# Changing a minibinder against a bacterial isochorismatase-like protein

The target is a bacterial isochorismatase-like domain-containing protein: MDGDRPRAADHWQISRETAALIVVDMQNIWVHPRGTRYLPMSEEIIPKIQGLVAACRRSRVPVIYLYTTKRKDLADVGVFADLKPESHRVDDPWSNFEGTPGAEVYEGIKPEPDDIVIKKFRYSGFYGTQLENILRKLGRDAIAISGVATNVCCDSTARDGAMRDFKVIFLSDCNAAFSPEEQETTLKNFSKHFGLVMDSQEFISRVSR

The starting design is a helical minibinder of 78 residues: MSSSSSSSARREAWLRRMVGDMIRPVEELVDEPENPTEEDAERAEFLFAVRLDDVADSPDLRREVEEKREEIMERLRS

Backbone model:
């Protein structure tokens, strides 16, 4: 009975040969308890991302880390500094100022030498970076999105990838937002209009074959 | 409705956990030192301000975080 209905994106080739994993902004400012913008739901996703990254490395799926920093003069934040002025008011080492502990990727999921690391200055990992060029050169037309925050940097990157004709997979158990409403609405809208939503176990199964 | 009553209780339990997790690092900042400093109090105030920004669009979370802020900052002033 369940075989009679067409499935969205049935022909997408999601495999170790076609996919790359994107790890978005898993930095101490958001995912370490000392972080100035600590996101409590990130605690649950850290072990899931650890397993995900390990599986991708074993299967030779490229792992691409996105991270962001800011200058003390906020020149690289632009008008977004005006939207959350309290977040930028204090030069705090557990914020994401360049060269601080807050800007570092969380210790438990640090990149390895063969991983790709891209600094970004806007929510989308594609905006103003080499991400698309790198993915095209590596022959990767499917991208899996993990990290924080679901409805901001993850969603911006995922939607931007979809609009560039990448086959985008939003990993439902490997991203976190500040509220369940933001989490649920982002994933719902993404699955309706932009790409696929699946859990990490299903993605790992596909890339480990 | 009985299903909405069960859903409401589940949401309230989730809300208490999220606020607790969000506040715990700030509580540790002011509770770990035997005598918290003025710098500790300033950092706590800063962290609450950022927390409130981050949950601004979630009225339930915002209200609970503000209540905890008031409780903790009152303790620091006494």
């Amino acid at each position: 009975m369940d075989g009679d209905r067409p499935r969205a994106a049935d022909h997408w080739q999601i495999s170790r040969e076609t996919a790359a994993l994107i790890v978005v902004d898993m930095q101490n400012i958001w995912v370490h308890p000392r972080g100035t913008r600590y996101l409590p739901m990130s605690e649950e996703i850290i072990p899931k991302i650890q397993g995900l990254v390990a599986a991708c490395r074993r299967s030779r799926v490229p792992v691409i880390y996105l991270y962001t920093t800011k200058r003390k003069d906020l020149a690289d934040v632009g008008v977004f500094a005006d939207l959350k002025p309290e977040s930028h008011r204090v030069d705090d080492p557990w914020s994401n100022f360049e060269g601080t502990p807050g800007a570092e990727v969380y210790e438990g999921i640090k990149p390895e030498p063969d991983d790709i690391v891209i600094k970004k200055f806007r929510y989308s990992g594609f905006y103003g970076t080499q991400l698309e060029n790198i993915l095209r050169k590596l022959g990767r037309d499917a991208i899996a999105i993990s990290g924080v925050a679901t409805n901001v940097c993850c969603d911006s990157t995922a939607r931007d990838g979809a609009m560039r004709d990448f086959k985008v997979i939003f990993l439902s158990d490997c991203n976190a937002a500040f509220s369940p409403e933001e989490q649920e609405t982002t994933l719902k809208n993404f699955s309706k209009h932009f790409g696929l939503v699946m859990d990490s176990q299903e993605f790992i199964s596909r890339v480990s074959r | 409705m009985s299903s909405s009553s069960s859903s409401s209780a589940r949401r309230e339990a989730w809300l208490r956990r999220m606020v607790g997790d969000m506040i715990r690092p700030v509580e540790e900042l002011v509770d770990e030192p035997e005598n918290p400093t003025e710098e500790d109090a300033e950092r706590a105030e800063f962290l609450f301000a950022v927390r409130l920004d981050d949950v601004a669009d979630s009225p339930d979370l915002r209200r609970e975080v503000e209540e905890k802020r008031e409780e903790i900052m009152e303790r620091l002033r006494s």

At the start, the binder's first helix lies across target P33, Y38, P40 and M41 and reaches S179, P180 and E181. Its second helix meets target T36, R37 and F178, along with several residues from K84 to D92. All structures and binding outcomes here are computed estimates, and none has been measured. Each variant is compared with the baseline, the best design up to that point.

1. D to L at position 21 and R to A at position 43 have a strongly negative predicted effect. In the first helix, binder D21 rests on target P40, near the like charge of E43; in the second, binder R43 forms a salt bridge with target D92. The variant cannot be placed reliably, so it is unclear whether the greasier leucine or the missing arginine is responsible.

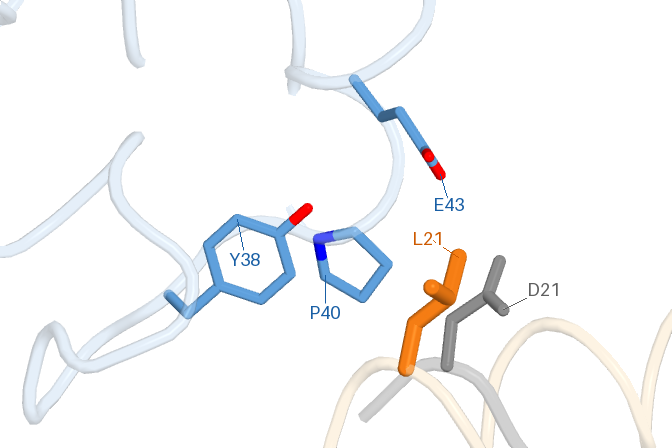
D to L at position 21 near target Y38, P40 and E43, with the old side chain gray, the new one orange and target residues blue. Here and below, any dashes link polar atoms that lie close in one sampled model; the text counts only contacts that most of the models share.

2. P to R at position 25 is computed to be very unfavorable. The binder's proline, in the first helix, sits against target P33 and Y38. Swapping its compact ring for a long, charged chain may disturb that fit, though the model gives no dependable arrangement to inspect.

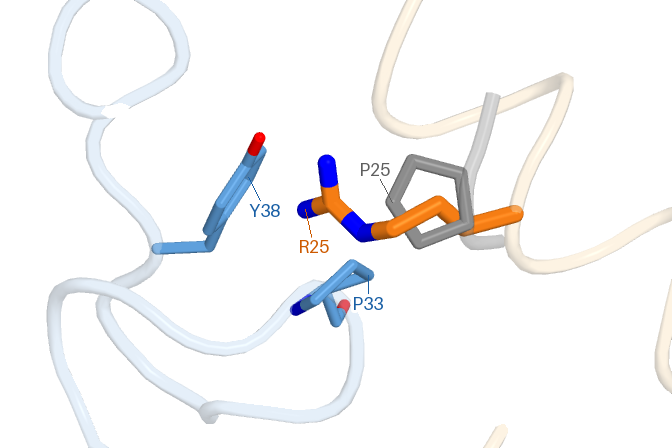
P to R at position 25, beside target P33 and Y38.

3. Next come F to Y at position 46, V to Y at position 50 and L to Q at position 61, and the predicted effect is negative. Binder F46 and V50, in the second helix, cover target T36, V90, D92 and R37, while L61 in the third grazes F178. All the replacements are more polar, but the pose becomes uncertain and none can be singled out.

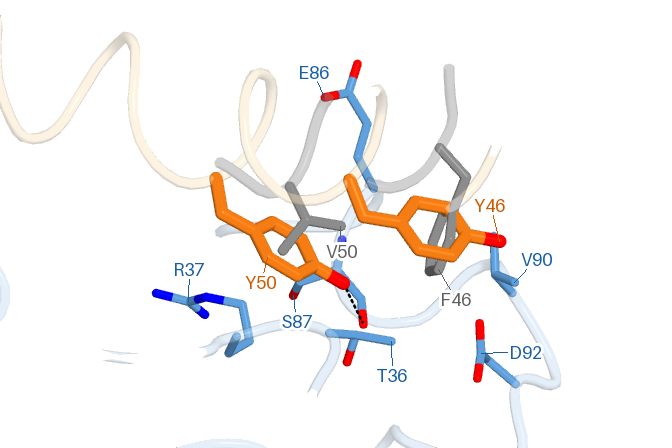
F to Y at position 46 and V to Y at position 50, among target T36, R37, V90 and D92.

4. D to H at position 21, with P to R at position 25, is computed to be favorable. The binder shifts. Its H21 lies against target P40, E43 and E44 and hydrogen-bonds to E44, while R25 keeps contact with P33 and forms a salt bridge with E43. Binder D40 also pairs with target R34, and F46 loses its earlier packing. Since R25 alone fared badly, it appears to need the change at 21, perhaps because that removes a negative charge beside the target's glutamates. This variant becomes the baseline.

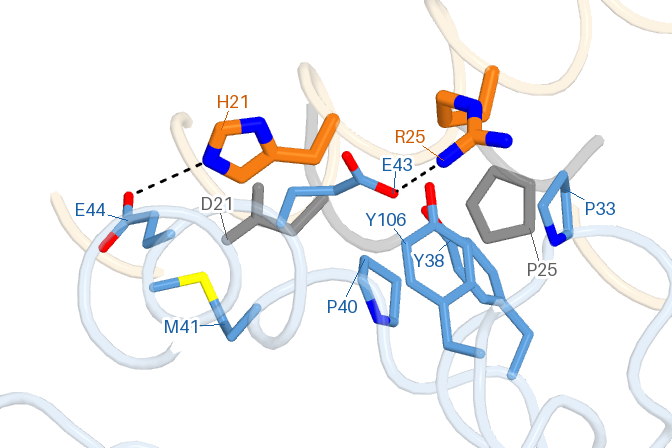
D to H at position 21 and P to R at position 25 near target P33, P40, E43 and E44, with the old binder overlaid on the new pose.

5. For F to R at position 46, the predicted effect is positive, and the change is kept. This second-helix position only brushes the target, at T36 before and D92 after. Arginine may suit such a fringe site near an acid, but that faint contact explains little. Elsewhere, binder R17 gains contact with target M41, L29 with P33, and E32 forms a salt bridge with R34.

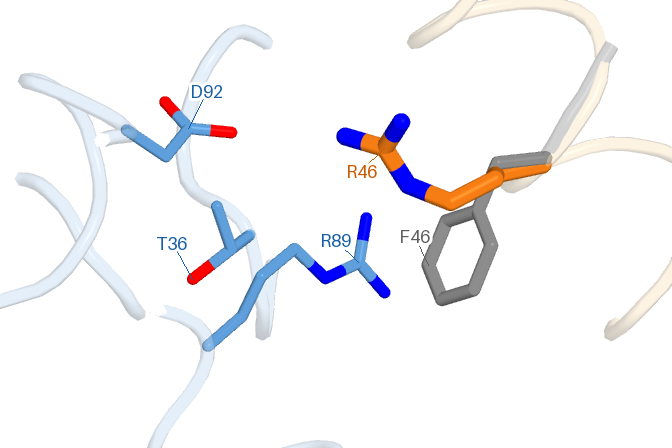
F to R at position 46, with target T36, R89 and D92.

6. Combining R to D at position 11 with R to N at position 24 gives a strongly negative predicted effect. Both first-helix arginines form salt bridges in the baseline, R11 with target E181 and R24 with E43. Now D11 faces a like charge and N24 has no lasting partner. The binder moves, and its H21 loses the hydrogen bond to target E44. Poorer charge matching is a likely cause, though the two changes cannot be separated.

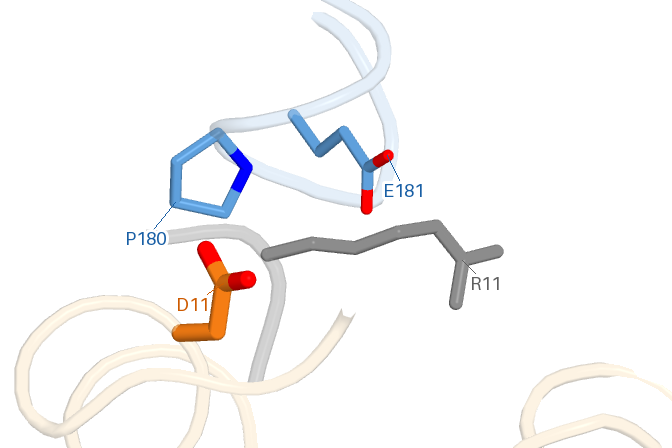
R to D at position 11 near target P180 and E181, with the old binder overlaid on the new pose.

7. P to L at position 33, R to L at position 43 and D to K at position 53 are together computed to be favorable. Binder positions 33, in a loop, and 53, in the second helix, hold no stable contact before or after. Binder L43 still leans on target R34, but gives up the arginine's hydrogen bond to that residue's backbone, its contact with W94 and its salt bridge with D92. Binder E32 also loses its salt bridge. The contacts do not explain the gain, and all three changes enter the baseline.

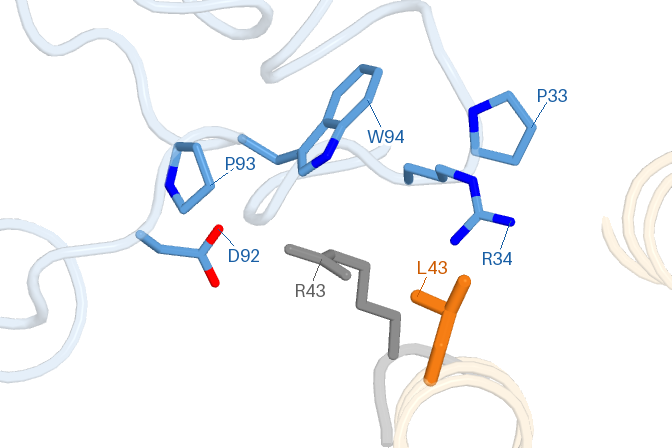
R to L at position 43, with target P33, R34, D92 and W94.

8. D to E at position 54, E to R at position 70 and E to R at position 71 leave predicted binding essentially unchanged. These binder positions, in the second and third helices, make no persistent target contact in either design. That probably explains why even two charge reversals matter so little. The baseline stays.

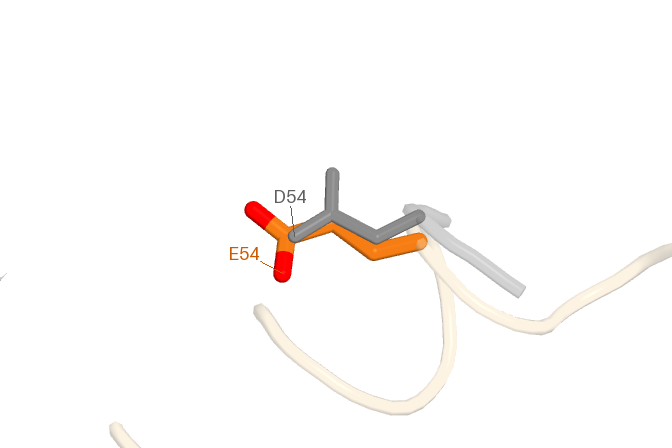
D to E at position 54, with no target residue close enough to draw.

9. R to P at position 25 restores the starting residue and is computed to be very unfavorable. Proline still meets target P33 but cannot supply the salt bridge to E43. Binder M22 and L47 also leave target Y38, and D40 separates from R34. With H21 present, the arginine seems to help hold the whole interface in place.

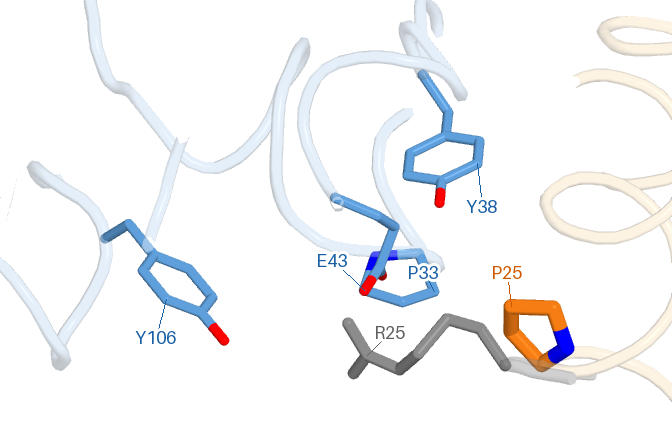
R to P at position 25, near target P33, Y38 and E43.

10. With L to F at position 29, the predicted effect is strongly negative. The binder's leucine, late in the first helix, rests on target P33, whereas phenylalanine lies against R34. The rigid, larger ring may be unable to fit where leucine does.

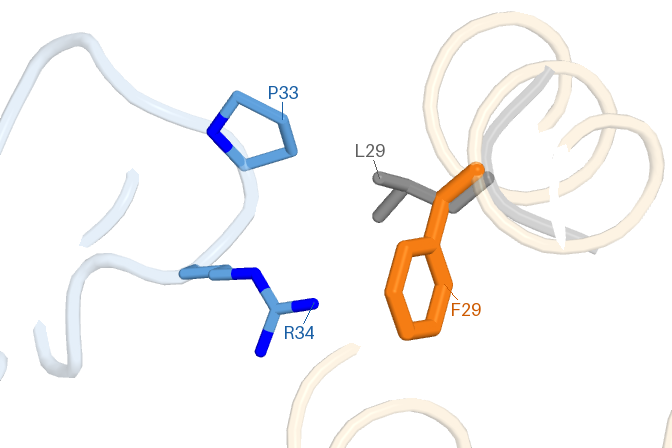
L to F at position 29, beside target P33 and R34.

11. D to Y at position 40 is computed to be unfavorable. The binder's aspartate, in the second helix, forms a salt bridge with target R34, which the neutral tyrosine only skims. Neighboring binder E39 takes over the pairing, but apparently does not make up for the loss.

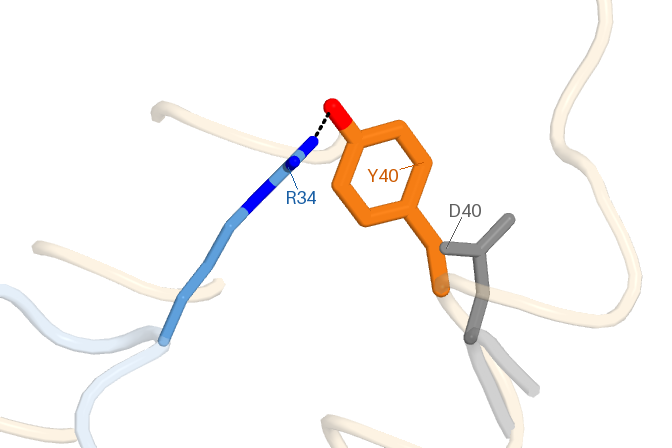
D to Y at position 40, next to target R34.

12. This variant carries R to Q at position 25, L to V at position 29 and L to F at position 43, and its predicted effect is negative. Binder Q25 hydrogen-bonds to target E43 in place of the salt bridge, V29 stays on P33, and F43 touches P33 as well as R34. The partners are largely preserved, so the cost may lie in weaker charge attraction or altered fit, with no change isolated.

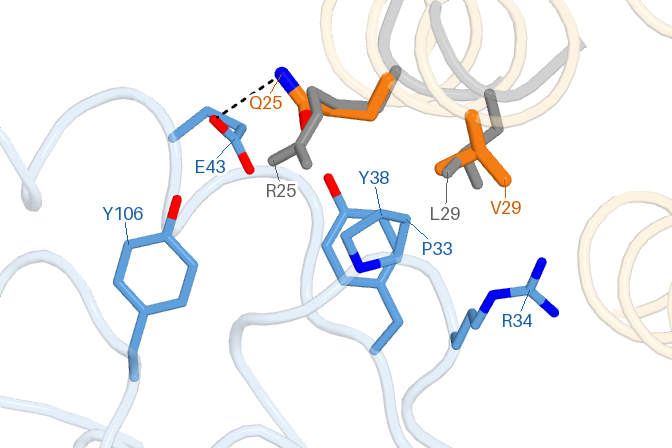
R to Q at position 25 and L to V at position 29, near target P33, R34 and E43.

13. R to H at position 17 and H to K at position 21 are computed to be very unfavorable. In the baseline's first helix, R17 lies along target M41 and forms a salt bridge with E44, which also hydrogen-bonds to binder H21. The variant has no trustworthy pose. It still offers a positive charge here, which suggests that side-chain reach and shape matter too.

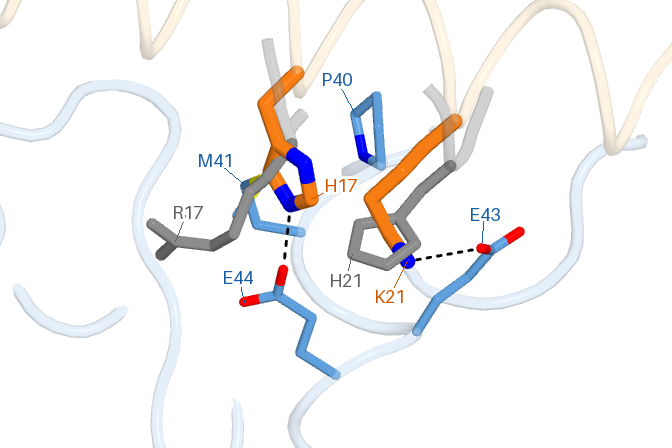
R to H at position 17 and H to K at position 21, by target P40, M41, E43 and E44.

14. The predicted effect of R to Q at position 25 with L to I at position 43 is strongly negative. Glutamine removes the charge that pairs with target E43, and isoleucine brings a branch close to the binder's backbone where leucine meets target R34. Either could hurt, and the structure is too uncertain to tell.

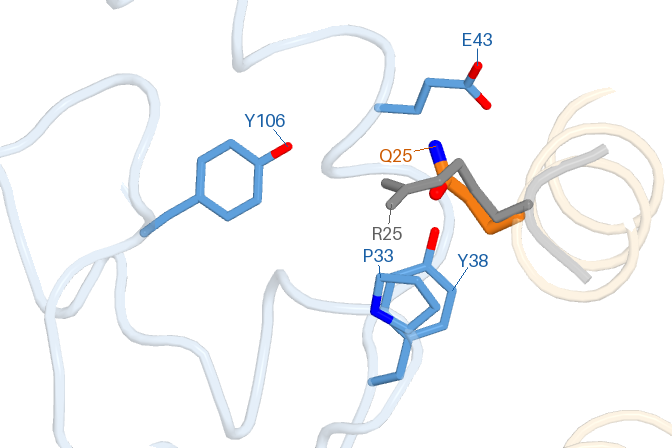
R to Q at position 25, with target P33, Y38, E43 and Y106.

15. L to V at position 47 is computed to be unfavorable. From the binder's second helix, leucine reaches target Y38, while valine makes only a glancing contact with P33. The shorter side chain probably cannot cover the tyrosine ring.

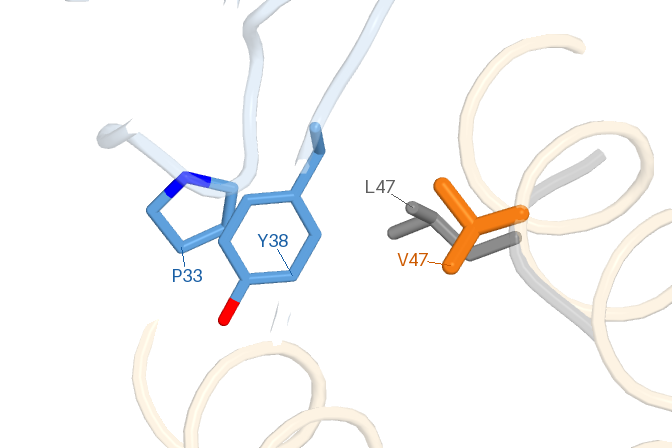
L to V at position 47, near target P33 and Y38.

16. For M to F at position 18, the predicted effect is strongly negative. Phenylalanine keeps this first-helix position's contacts with target P40 and M41 and adds F178, but binder M22 loses Y38. The stiff ring may prevent the helix from settling as it does with flexible methionine, so an added contact need not be a gain.

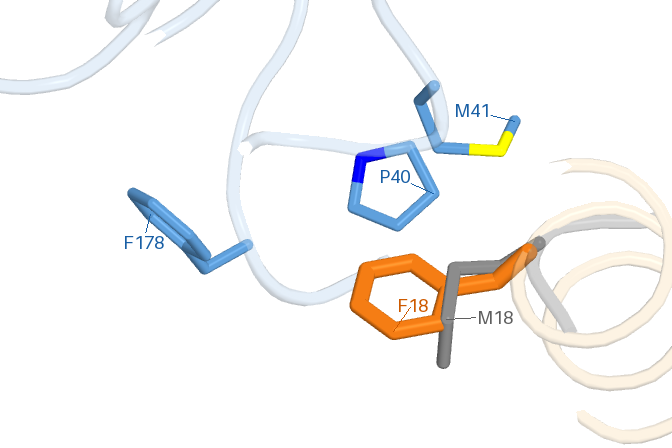
M to F at position 18, among target P40, M41 and F178.

17. R to Q at position 25, D to R at position 40 and R to A at position 51 are computed to be very unfavorable. In the baseline, binder R25 pairs with target E43 and D40 with R34, while R51 in the second helix touches P40 and hydrogen-bonds to the backbone of Y38. The changes remove the groups behind those polar contacts and could set arginine against arginine. No reliable pose emerges, and the blame cannot be divided.

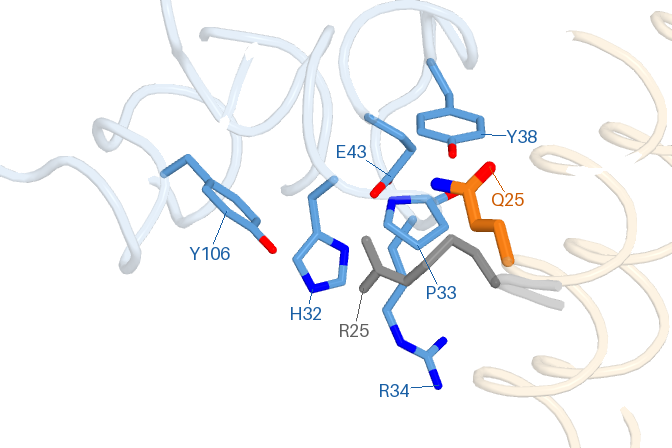
R to Q at position 25 near target P33, Y38 and E43, with the variant overlaid on the earlier design's pose.

The best design overall is variant 7: MSSSSSSSARREAWLRRMVGHMIRRVEELVDELENPTEEDAELAERLFAVRLKDVADSPDLRREVEEKREEIMERLRS

It carries H21, R25, L33, L43, R46 and K53. Its predicted binding is far better than that of the starting design, and its interface is modelled with confidence.

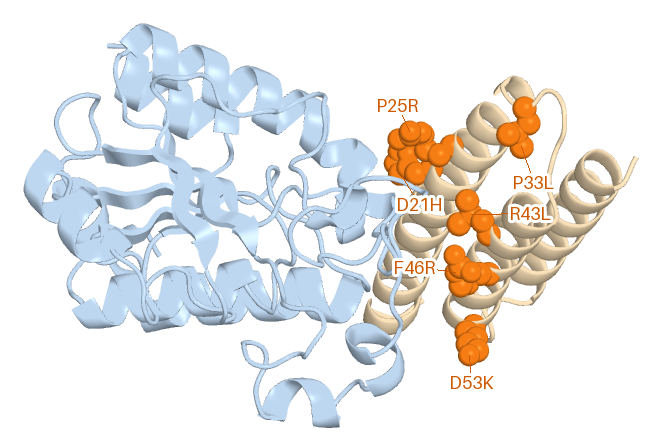
The final complex, with the target pale blue, the binder pale orange and side chains that differ from the start as orange spheres.

The predictions favor a first helix that answers the target's glutamates with positive charges and hydrogen bonds. Binder R11 pairs with target E181, R17 and H21 engage E44, and R24 and R25 pair with E43. H21 and R25 are best kept together. From the second helix, binder D40 supplies an acid for target R34, and R51 bonds to the backbone of Y38.

Between these polar contacts, the predictions favor nonpolar side chains of the right size. Binder W14 covers target M41 and F178 through P180, M18 lies on P40 and M41, and M22 spans Y38 and P40. Leucines at binder positions 29, 43 and 47 meet target P33, R34 and Y38, respectively. The predictions argue against phenylalanine at 18 or 29, shortening 47, and removing the charge at 25 or 40. Placing an acid opposite the target's glutamates also looks risky, while binder positions 54, 70 and 71 appear tolerant of change.